Design review: a minibinder for a Rhodobacterales cyclic nucleotide-binding domain-containing protein

Target sequence: MKSKKDINIWDPNEIVYKAGDKSVSAYLVLDGSAEIISADGVKLNSFGPNELFGEASLVLKSDRTVSVVAGPTGLSAKVISSANLRKRLQKDVFLSALVRKLETRLITANQKIDALSQKTKKSK

Starting binder sequence: SISKEEREEQKKELKSLLKELKTLAKILEKSSKEEAKEVASIQIEKIDKILEIVDKDEGGYFLEPLIELNKIITKMKKVALKKIN

Structure prediction before any mutation:
């Protein structure tokens, strides 16, 4: 991972963070992709340019609940600090509450995905 | 595999989640304009399609609907976060 000012660059398939890691920032994708993987290894989503990731754990003040890996062409992203995100969320209490509800429902969905994945896997 | 009771509980939990998300998507749609409103409307339509799949219950696991739901929630979240900025 290379860093210059508030932009981070990852090589193809480089781990950005793992589930269980402490959360310090969110990221706005500038180029490439961020591949979202559940705690149990299920591919959940892929984010491209102008999409935000890593905000869930900052919004909920929790450790990372999913892993993120740079895509096959790499990833560059703008770093969004936890302080900056919190300042934005404080500007609109109603929308911030809505975002928190969406984040908790996302975690619920991911947990159900993992539970199903474990029932169908025998080699783990 | 899973028991009939286990499958009915999975369906009940999934439908409850989908109905709640539909409510949140309608709130976003109503409070949004232009492109953001359209994005919210599309998520409502996708939620309804998943509800149909769950109601038909043609067998199999609900894994694919749950993965699609991850993408739906992500789109709704993007709309909400953009409105804060």
């Amino acid at each position: 991972m290379k860093s210059k000012k508030d932009i981070n660059i990852w090589d193809p398939n480089e781990i950005v963070y793992k589930a269980g890691d402490k959360s310090v920032s969110a990221y706005l994708v500038l180029d490439g992709s961020a591949e979202i993987i559940s705690a149990d290894g299920v591919k959940l989503n892929s984010f491209g340019p102008n999409e935000l990731f890593g905000e869930a754990s900052l919004v909920l003040k929790s450790d990372r609940t999913v892993s993120v890996v740079a895509g096959p062409t790499g990833l560059s992203a703008k770093v969004i600090s936890s302080a900056n995100l919190r300042k934005r969320l404080q500007k609109d209490v109603f929308l911030s509450a809505l975002v928190r509800k969406l984040e908790t429902r996302l975690i619920t969905a991911n947990q159900k995905i993992d539970a199903l994945s474990q029932k169908t896997k025998k080699s783990k | 595999s899973i028991s009939k009771e286990e499958r009915e509980e999975q369906k009940k939990e999934l439908k409850s989640l989908l109905k709640e998300l539909k409510t949140l998507a309608k709130i976003l749609e109503k409070s949004s304009k232009e492109e953001a409103k359209e994005v919210a409307s599309i998520q409502i339509e996708k939620i309804d399609k998943i509800l149909e799949i769950v109601d038909k219950d043609e067998g199999g696991y609900f894994l694919e609907p749950l993965i699609e739901l991850n993408k739906i929630i992500t789109k709704m979240k993007k709309v909400a976060l953009k409105k804060i900025n």

All structures and binding outcomes here are computed predictions, not measurements.

1. p.Lys78Gln replaces a lysine in binder helix 3 that only grazes target Asn50 and Glu51. The mutant is predicted to bind better and becomes the parent, the design that receives further mutations. Gln78 rests against Glu51 and hydrogen-bonds to the target's Leu52 backbone, while binder Leu81 gains target Leu52 and Glu55. The amide probably anchors this helix to the target's strand.

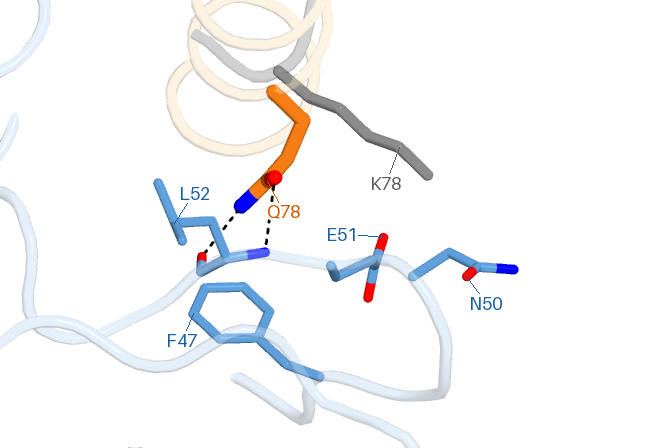
Binder p.Lys78Gln, with the old side chain gray, the new one orange, and target Phe47, Asn50, Glu51 and Leu52 blue. In every panel, a dashed line is a polar contact in that particular model; the discussion ignores those that don't recur across predictions.

2. p.Glu20Asp shortens a helix 1 residue that lies against target Arg105 and forms a salt bridge with it. With this mutation installed, the binder is expected to be superior, and it becomes the parent. Asp20 keeps the bridge without the packing. A less flexible side chain may be cheaper to hold in place.

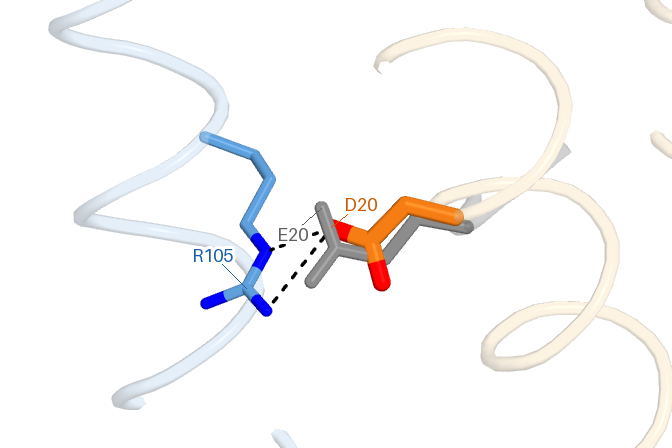
Binder p.Glu20Asp beside target Arg105.

3. p.Leu63Met and p.Ala80Ile alter helix 3, where Leu63 touches target Ile113 and Ala80 scarcely reaches target Leu95 and Val99. Relative to the parent, the mutant is predicted to bind better, and both mutations stay. Met63 extends to Leu116 and Ser117, and Ile80 nestles against Leu95, Leu98 and Val99. Either may help by covering more nonpolar surface.

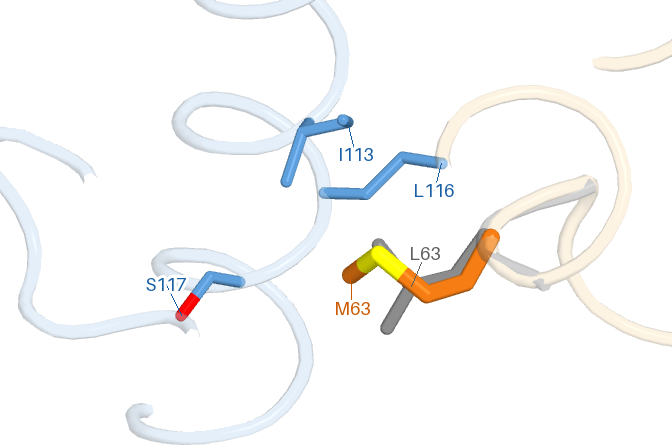
Binder p.Leu63Met with target Ile113, Leu116 and Ser117.

4. p.Leu24Ile, p.Ile73Leu, p.Gln78Arg and p.Asn85Gln come together. Leu24 in helix 1 contacts target Leu98, Lys101, Leu102 and Arg105, and Ile73 in helix 3 contacts target Leu102, Arg105 and Leu106. Gln78 and the terminal Asn85 hydrogen-bond to target Leu52 and Arg88, respectively. With these mutations in place, the model falls far short of the parent, which stays. Leu73 keeps its partners, but Ile24 loses Leu98 and Arg105. Both hydrogen bonds disappear, plausibly outweighing Arg78's new salt bridge to target Glu51.

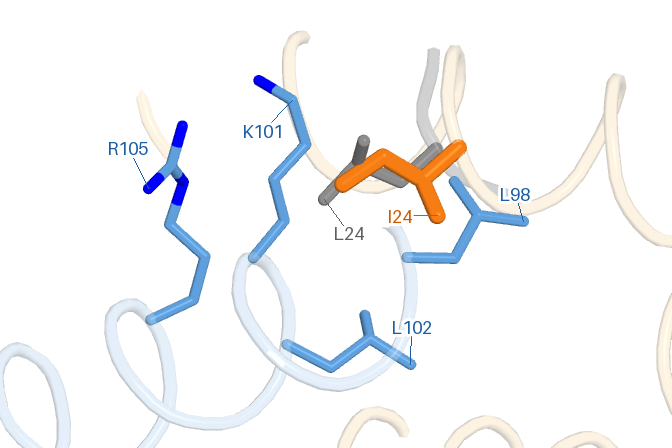
Binder p.Leu24Ile with target Leu98, Lys101, Leu102 and Arg105.

5. p.Glu13Asp shortens the helix 1 salt-bridge partner of target Lys112. Placed in the parent, it leaves predicted binding about where it was and is not kept. Asp13 retains the bridge, suggesting that either length serves.

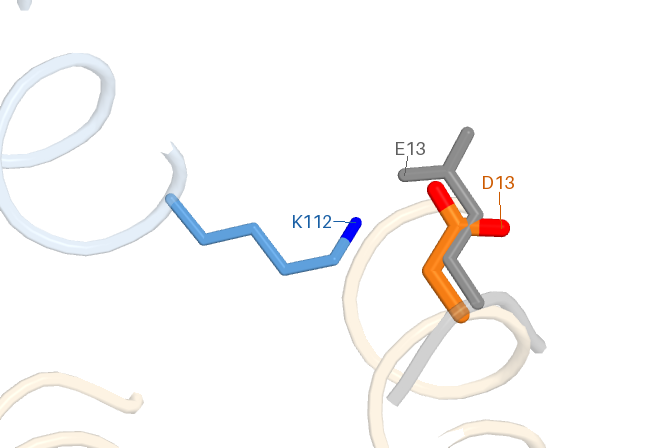
Binder p.Glu13Asp beside target Lys112.

6. p.Ile2Leu, p.Leu21Ile, p.Gly59Glu and p.Ile84Leu are combined. Loop residues Ile2 and Gly59 have no lasting target contact, Leu21 in helix 1 brushes target Leu102, and Ile84 in helix 3 touches target Leu89 and Leu95. Carrying these mutations, the binder is predicted to be stronger and becomes the parent. On the target, Leu2 reaches Lys119, Ile21 meets Arg105, and Leu84 adds Arg88 and Asp92, while Glu59 stays uninvolved. Binder Asn85 gains a backbone hydrogen bond to target Lys91. Broader packing may explain the gain, though no mutation is isolated.

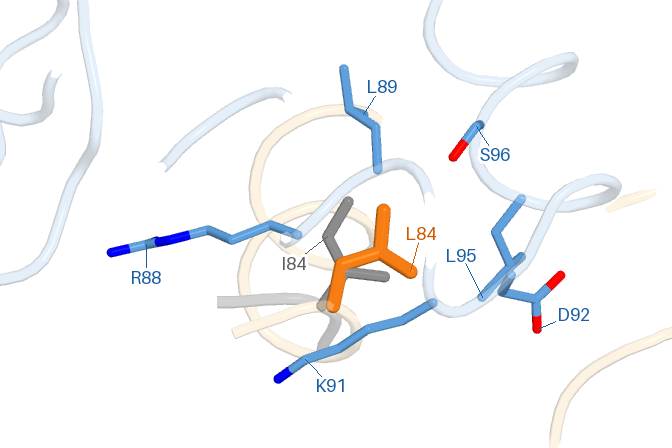
Binder p.Ile84Leu with target Arg88, Leu89, Lys91, Asp92, Leu95 and Ser96.

7. p.Glu5Lys and p.Leu24Ile change helix 1, where Glu5 makes no steady contact and Leu24 spans target Leu98, Lys101, Leu102 and Arg105. The mutant shows no clear predicted gain or loss, so the parent stands. Lys5 remains unengaged. Ile24 loses Leu98, but binder Ile27 picks it up, perhaps compensating. Ile24 alone therefore seems unlikely to explain mutant 4.

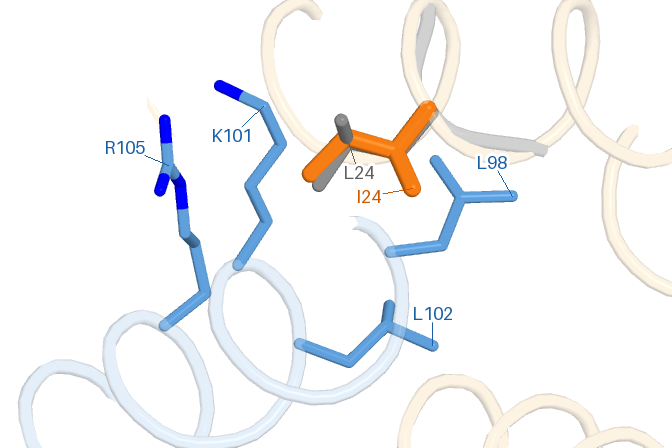
Binder p.Leu24Ile with target Leu98, Lys101, Leu102 and Arg105.

8. p.Leu17Val, p.Leu66Asn, p.Lys83Met and p.Leu84Phe come next. Leu17 in helix 1 covers target Arg105, Thr108, Ala109 and Lys112. In helix 3, Leu66 touches target Lys112 and Ile113, Lys83 skims target Leu95, and Leu84 sits among target Arg88, Leu89, Asp92 and Leu95. With these installed, the binder is expected to be inferior and is dropped. Met83 settles on Leu95 and Phe84 adds target Ser96, but Val17 hardly reaches the target and Asn66 sets a polar group against Ile113. The smaller and more polar replacements are the likelier costs.

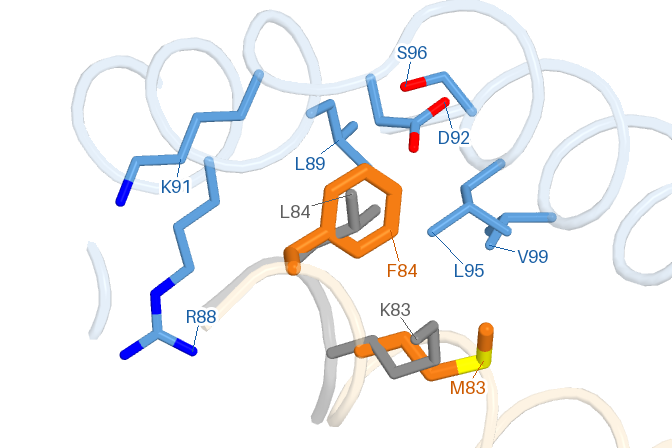
Binder p.Leu84Phe and p.Lys83Met near target Arg88, Leu89, Asp92, Leu95 and Ser96.

9. p.Glu6Arg, p.Leu17Ile, p.Ile21Leu and p.Leu81Phe are combined. In helix 1, Glu6 grazes target Lys119, Leu17 stretches from target Arg105 to Lys112, and Ile21 touches Arg105. Leu81 in helix 3 contacts target Leu52, Glu55 and Val99. Relative to the parent, the mutant is predicted to bind worse and is discarded. Phe81 adds target Leu85, but Ile17 keeps only Lys112, Leu21 leaves Arg105, and Arg6 brings positive charge near Lys119. Thinner packing and repulsion may both contribute.

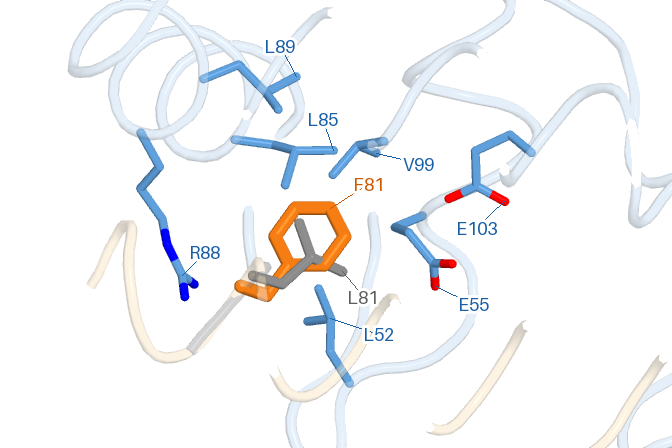
Binder p.Leu81Phe with target Leu52, Glu55, Leu85 and Val99.

10. p.Leu81Ile reshapes the side chain facing target Leu52, Glu55 and Val99. With it in place, the model roughly matches the parent, which is retained. Ile81 keeps the same partners, so the site apparently accepts either branching pattern.

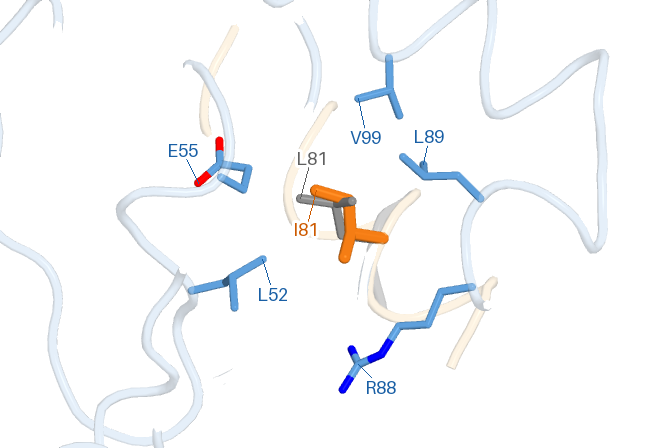
Binder p.Leu81Ile with target Leu52, Glu55 and Val99.

11. p.Glu13Ala, p.Gln78Tyr, p.Ile80Val and p.Asn85Gln replace, respectively, residues that pair with target Lys112, hydrogen-bond to target Leu52, cover target Leu95, Leu98 and Val99, and hydrogen-bond to target Arg88 and Lys91. Placed in the parent, they shift predicted binding unfavorably and are not kept. Val80 holds its contacts, but Ala13 cannot form a salt bridge, Tyr78 bonds to the target's Asn50 backbone instead, and Gln85 merely leans on Arg88. The lost polar pairings are the probable cause.

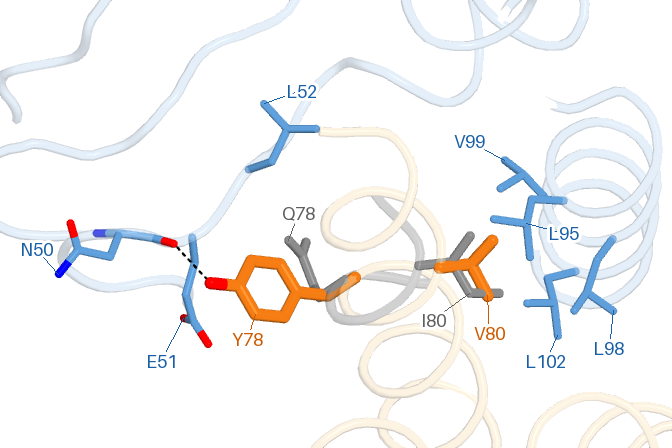
Binder p.Ile80Val and p.Gln78Tyr with target Asn50, Glu51, Leu52, Leu95, Leu98 and Val99.

12. p.Leu2Phe and p.Leu81Met change the N-terminal contact with target Lys119 and the helix 3 contact with target Leu52, Glu55 and Val99. Carrying both, the binder is predicted to differ little from the parent, which remains. Phe2 adds target Leu116, and Met81 trades Glu55 for target Leu89. Both positions seem tolerant of other hydrophobic shapes.

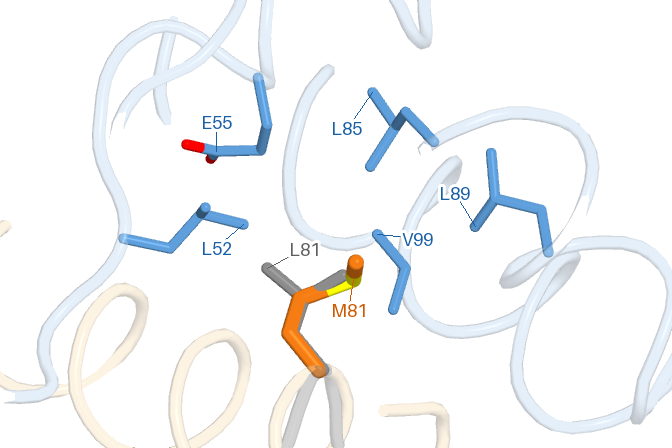
Binder p.Leu81Met with target Leu52, Glu55, Leu89 and Val99.

13. p.Leu28Phe and p.Leu81Arg replace leucines touching target Leu98 from helix 1 and target Leu52, Glu55 and Val99 from helix 3. The mutant is dropped, with much worse predicted binding. Phe28 adds target Leu95, and Arg81 forms salt bridges with target Glu55 and Glu103. However, binder Lys77 stops packing against Glu55, and binder Met76 loses target Leu102. Arginine may crowd Lys77 and bury charge in a partly nonpolar site, though the bulky Phe28 could also be responsible.

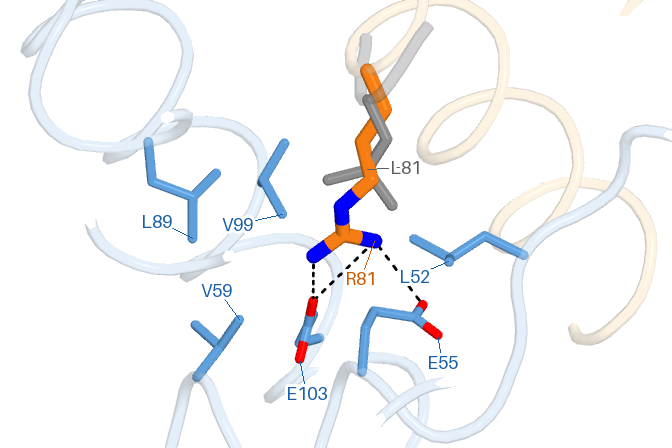
Binder p.Leu81Arg with target Leu52, Glu55, Val99 and Glu103.

14. p.Leu2Ala, p.Leu24Ile, p.Leu66Met and p.Leu81Arg replace leucines touching, respectively, target Lys119; Leu98, Lys101, Leu102 and Arg105; Lys112 and Ile113; and Leu52, Glu55 and Val99. With these installed, the binder is expected to be far inferior, so the parent stays. Met66 adds target Ala109, but Ala2 disengages, Ile24 loses Leu98 and Arg105, and Arg81 bridges to Glu55 while leaving Val99. Arg81 is shared with mutant 13, making it a suspect, although it is never tested alone.

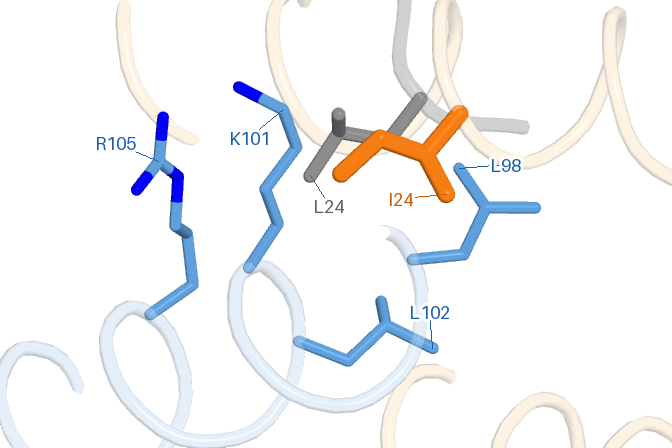
Binder p.Leu24Ile with target Leu98, Lys101, Leu102 and Arg105.

15. p.Leu24Val, p.Ser31Tyr, p.Met63Ala and p.Asn70Pro are combined. In helix 1, Leu24 spans target Leu98 to Arg105 and Ser31 touches target Phe94. In helix 3, Met63 covers target Ile113, Leu116 and Ser117, and Asn70 hydrogen-bonds to target Asn45 and Asn110. Relative to the parent, predicted binding is far worse, and the mutant is discarded. Tyr31 keeps Phe94, but Val24 loses Arg105 and Ala63 only brushes Leu116. Pro70 touches target Leu106, Ala109 and Ile113 but forfeits the hydrogen bonds and may distort the helix, probably compounding the lost packing.

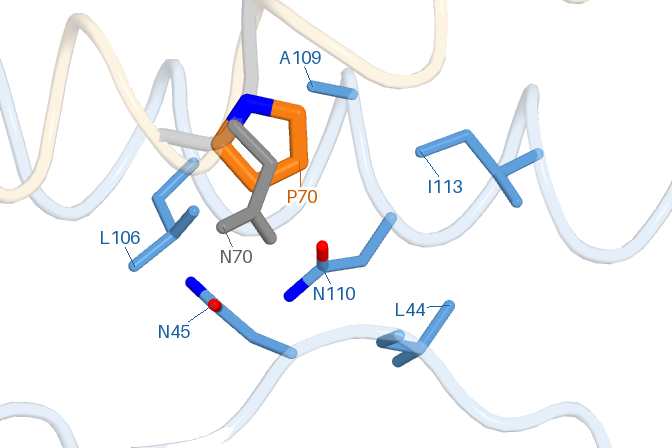
Binder p.Asn70Pro with target Asn45, Leu106, Ala109, Asn110 and Ile113.

16. p.Ile80Asn makes the residue facing target Leu95, Leu98 and Val99 polar. With it in place, the model underperforms the parent, and the mutation is dropped. Asn80 retains only Val99, and binder Asn85 loses its backbone bond to target Lys91. This nonpolar patch probably offers an amide little in return for shedding water.

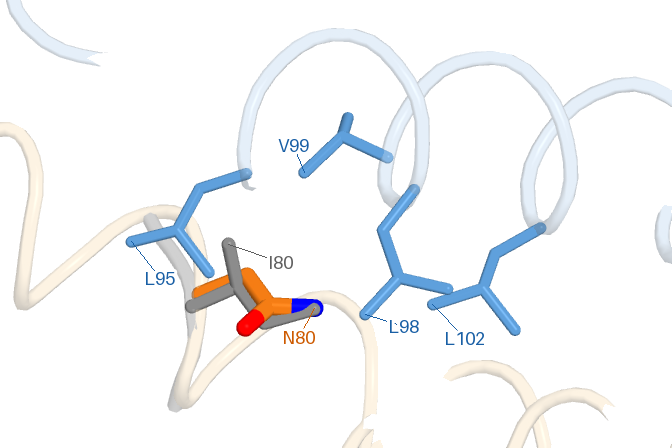
Binder p.Ile80Asn with target Leu95, Leu98 and Val99.

The best design is mutant 6, predicted to bind far better than the start, with a confidently modelled interface. It carries p.Ile2Leu, p.Glu20Asp, p.Leu21Ile, p.Gly59Glu, p.Leu63Met, p.Lys78Gln, p.Ala80Ile and p.Ile84Leu.

Final binder sequence: SLSKEEREEQKKELKSLLKDIKTLAKILEKSSKEEAKEVASIQIEKIDKILEIVDKDEEGYFMEPLIELNKIITKMKQVILKKLN

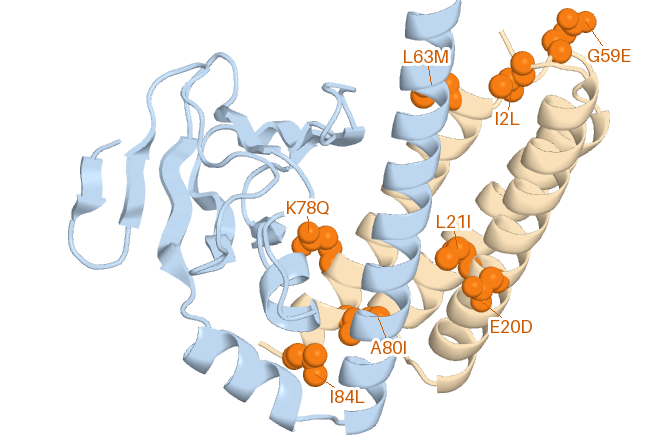
The final complex, with the target pale blue, the binder pale orange, and side chains that differ from the start as orange spheres.

The predictions favor hydrophobic coverage of the target's helical surface from Leu89 to Leu116, supplied by binder Leu17, Leu24, Leu28, Met63, Leu66, Ile73, Met76, Ile80 and Leu84. The clearest evidence is at position 80, where isoleucine beats asparagine. Position 81 accepts leucine, isoleucine and apparently methionine.

Around that core, they favor specific polar partners: binder Asp20 for target Arg105, either acid at binder position 13 for target Lys112, and binder Gln78 for the target's Leu52 backbone. Binder Asn70, Lys77 and Asn85 also appear worth keeping, for target Asn45 and Asn110, Glu55 and Glu103, and Arg88 and Lys91, respectively.

They disfavor a polar residue at binder position 80 and, on evidence from combined mutations only, arginine at 81, proline at 70, small side chains at 17 and 63, and positive charge near target Lys119. New salt bridges do not appear to make up for lost packing or hydrogen bonds.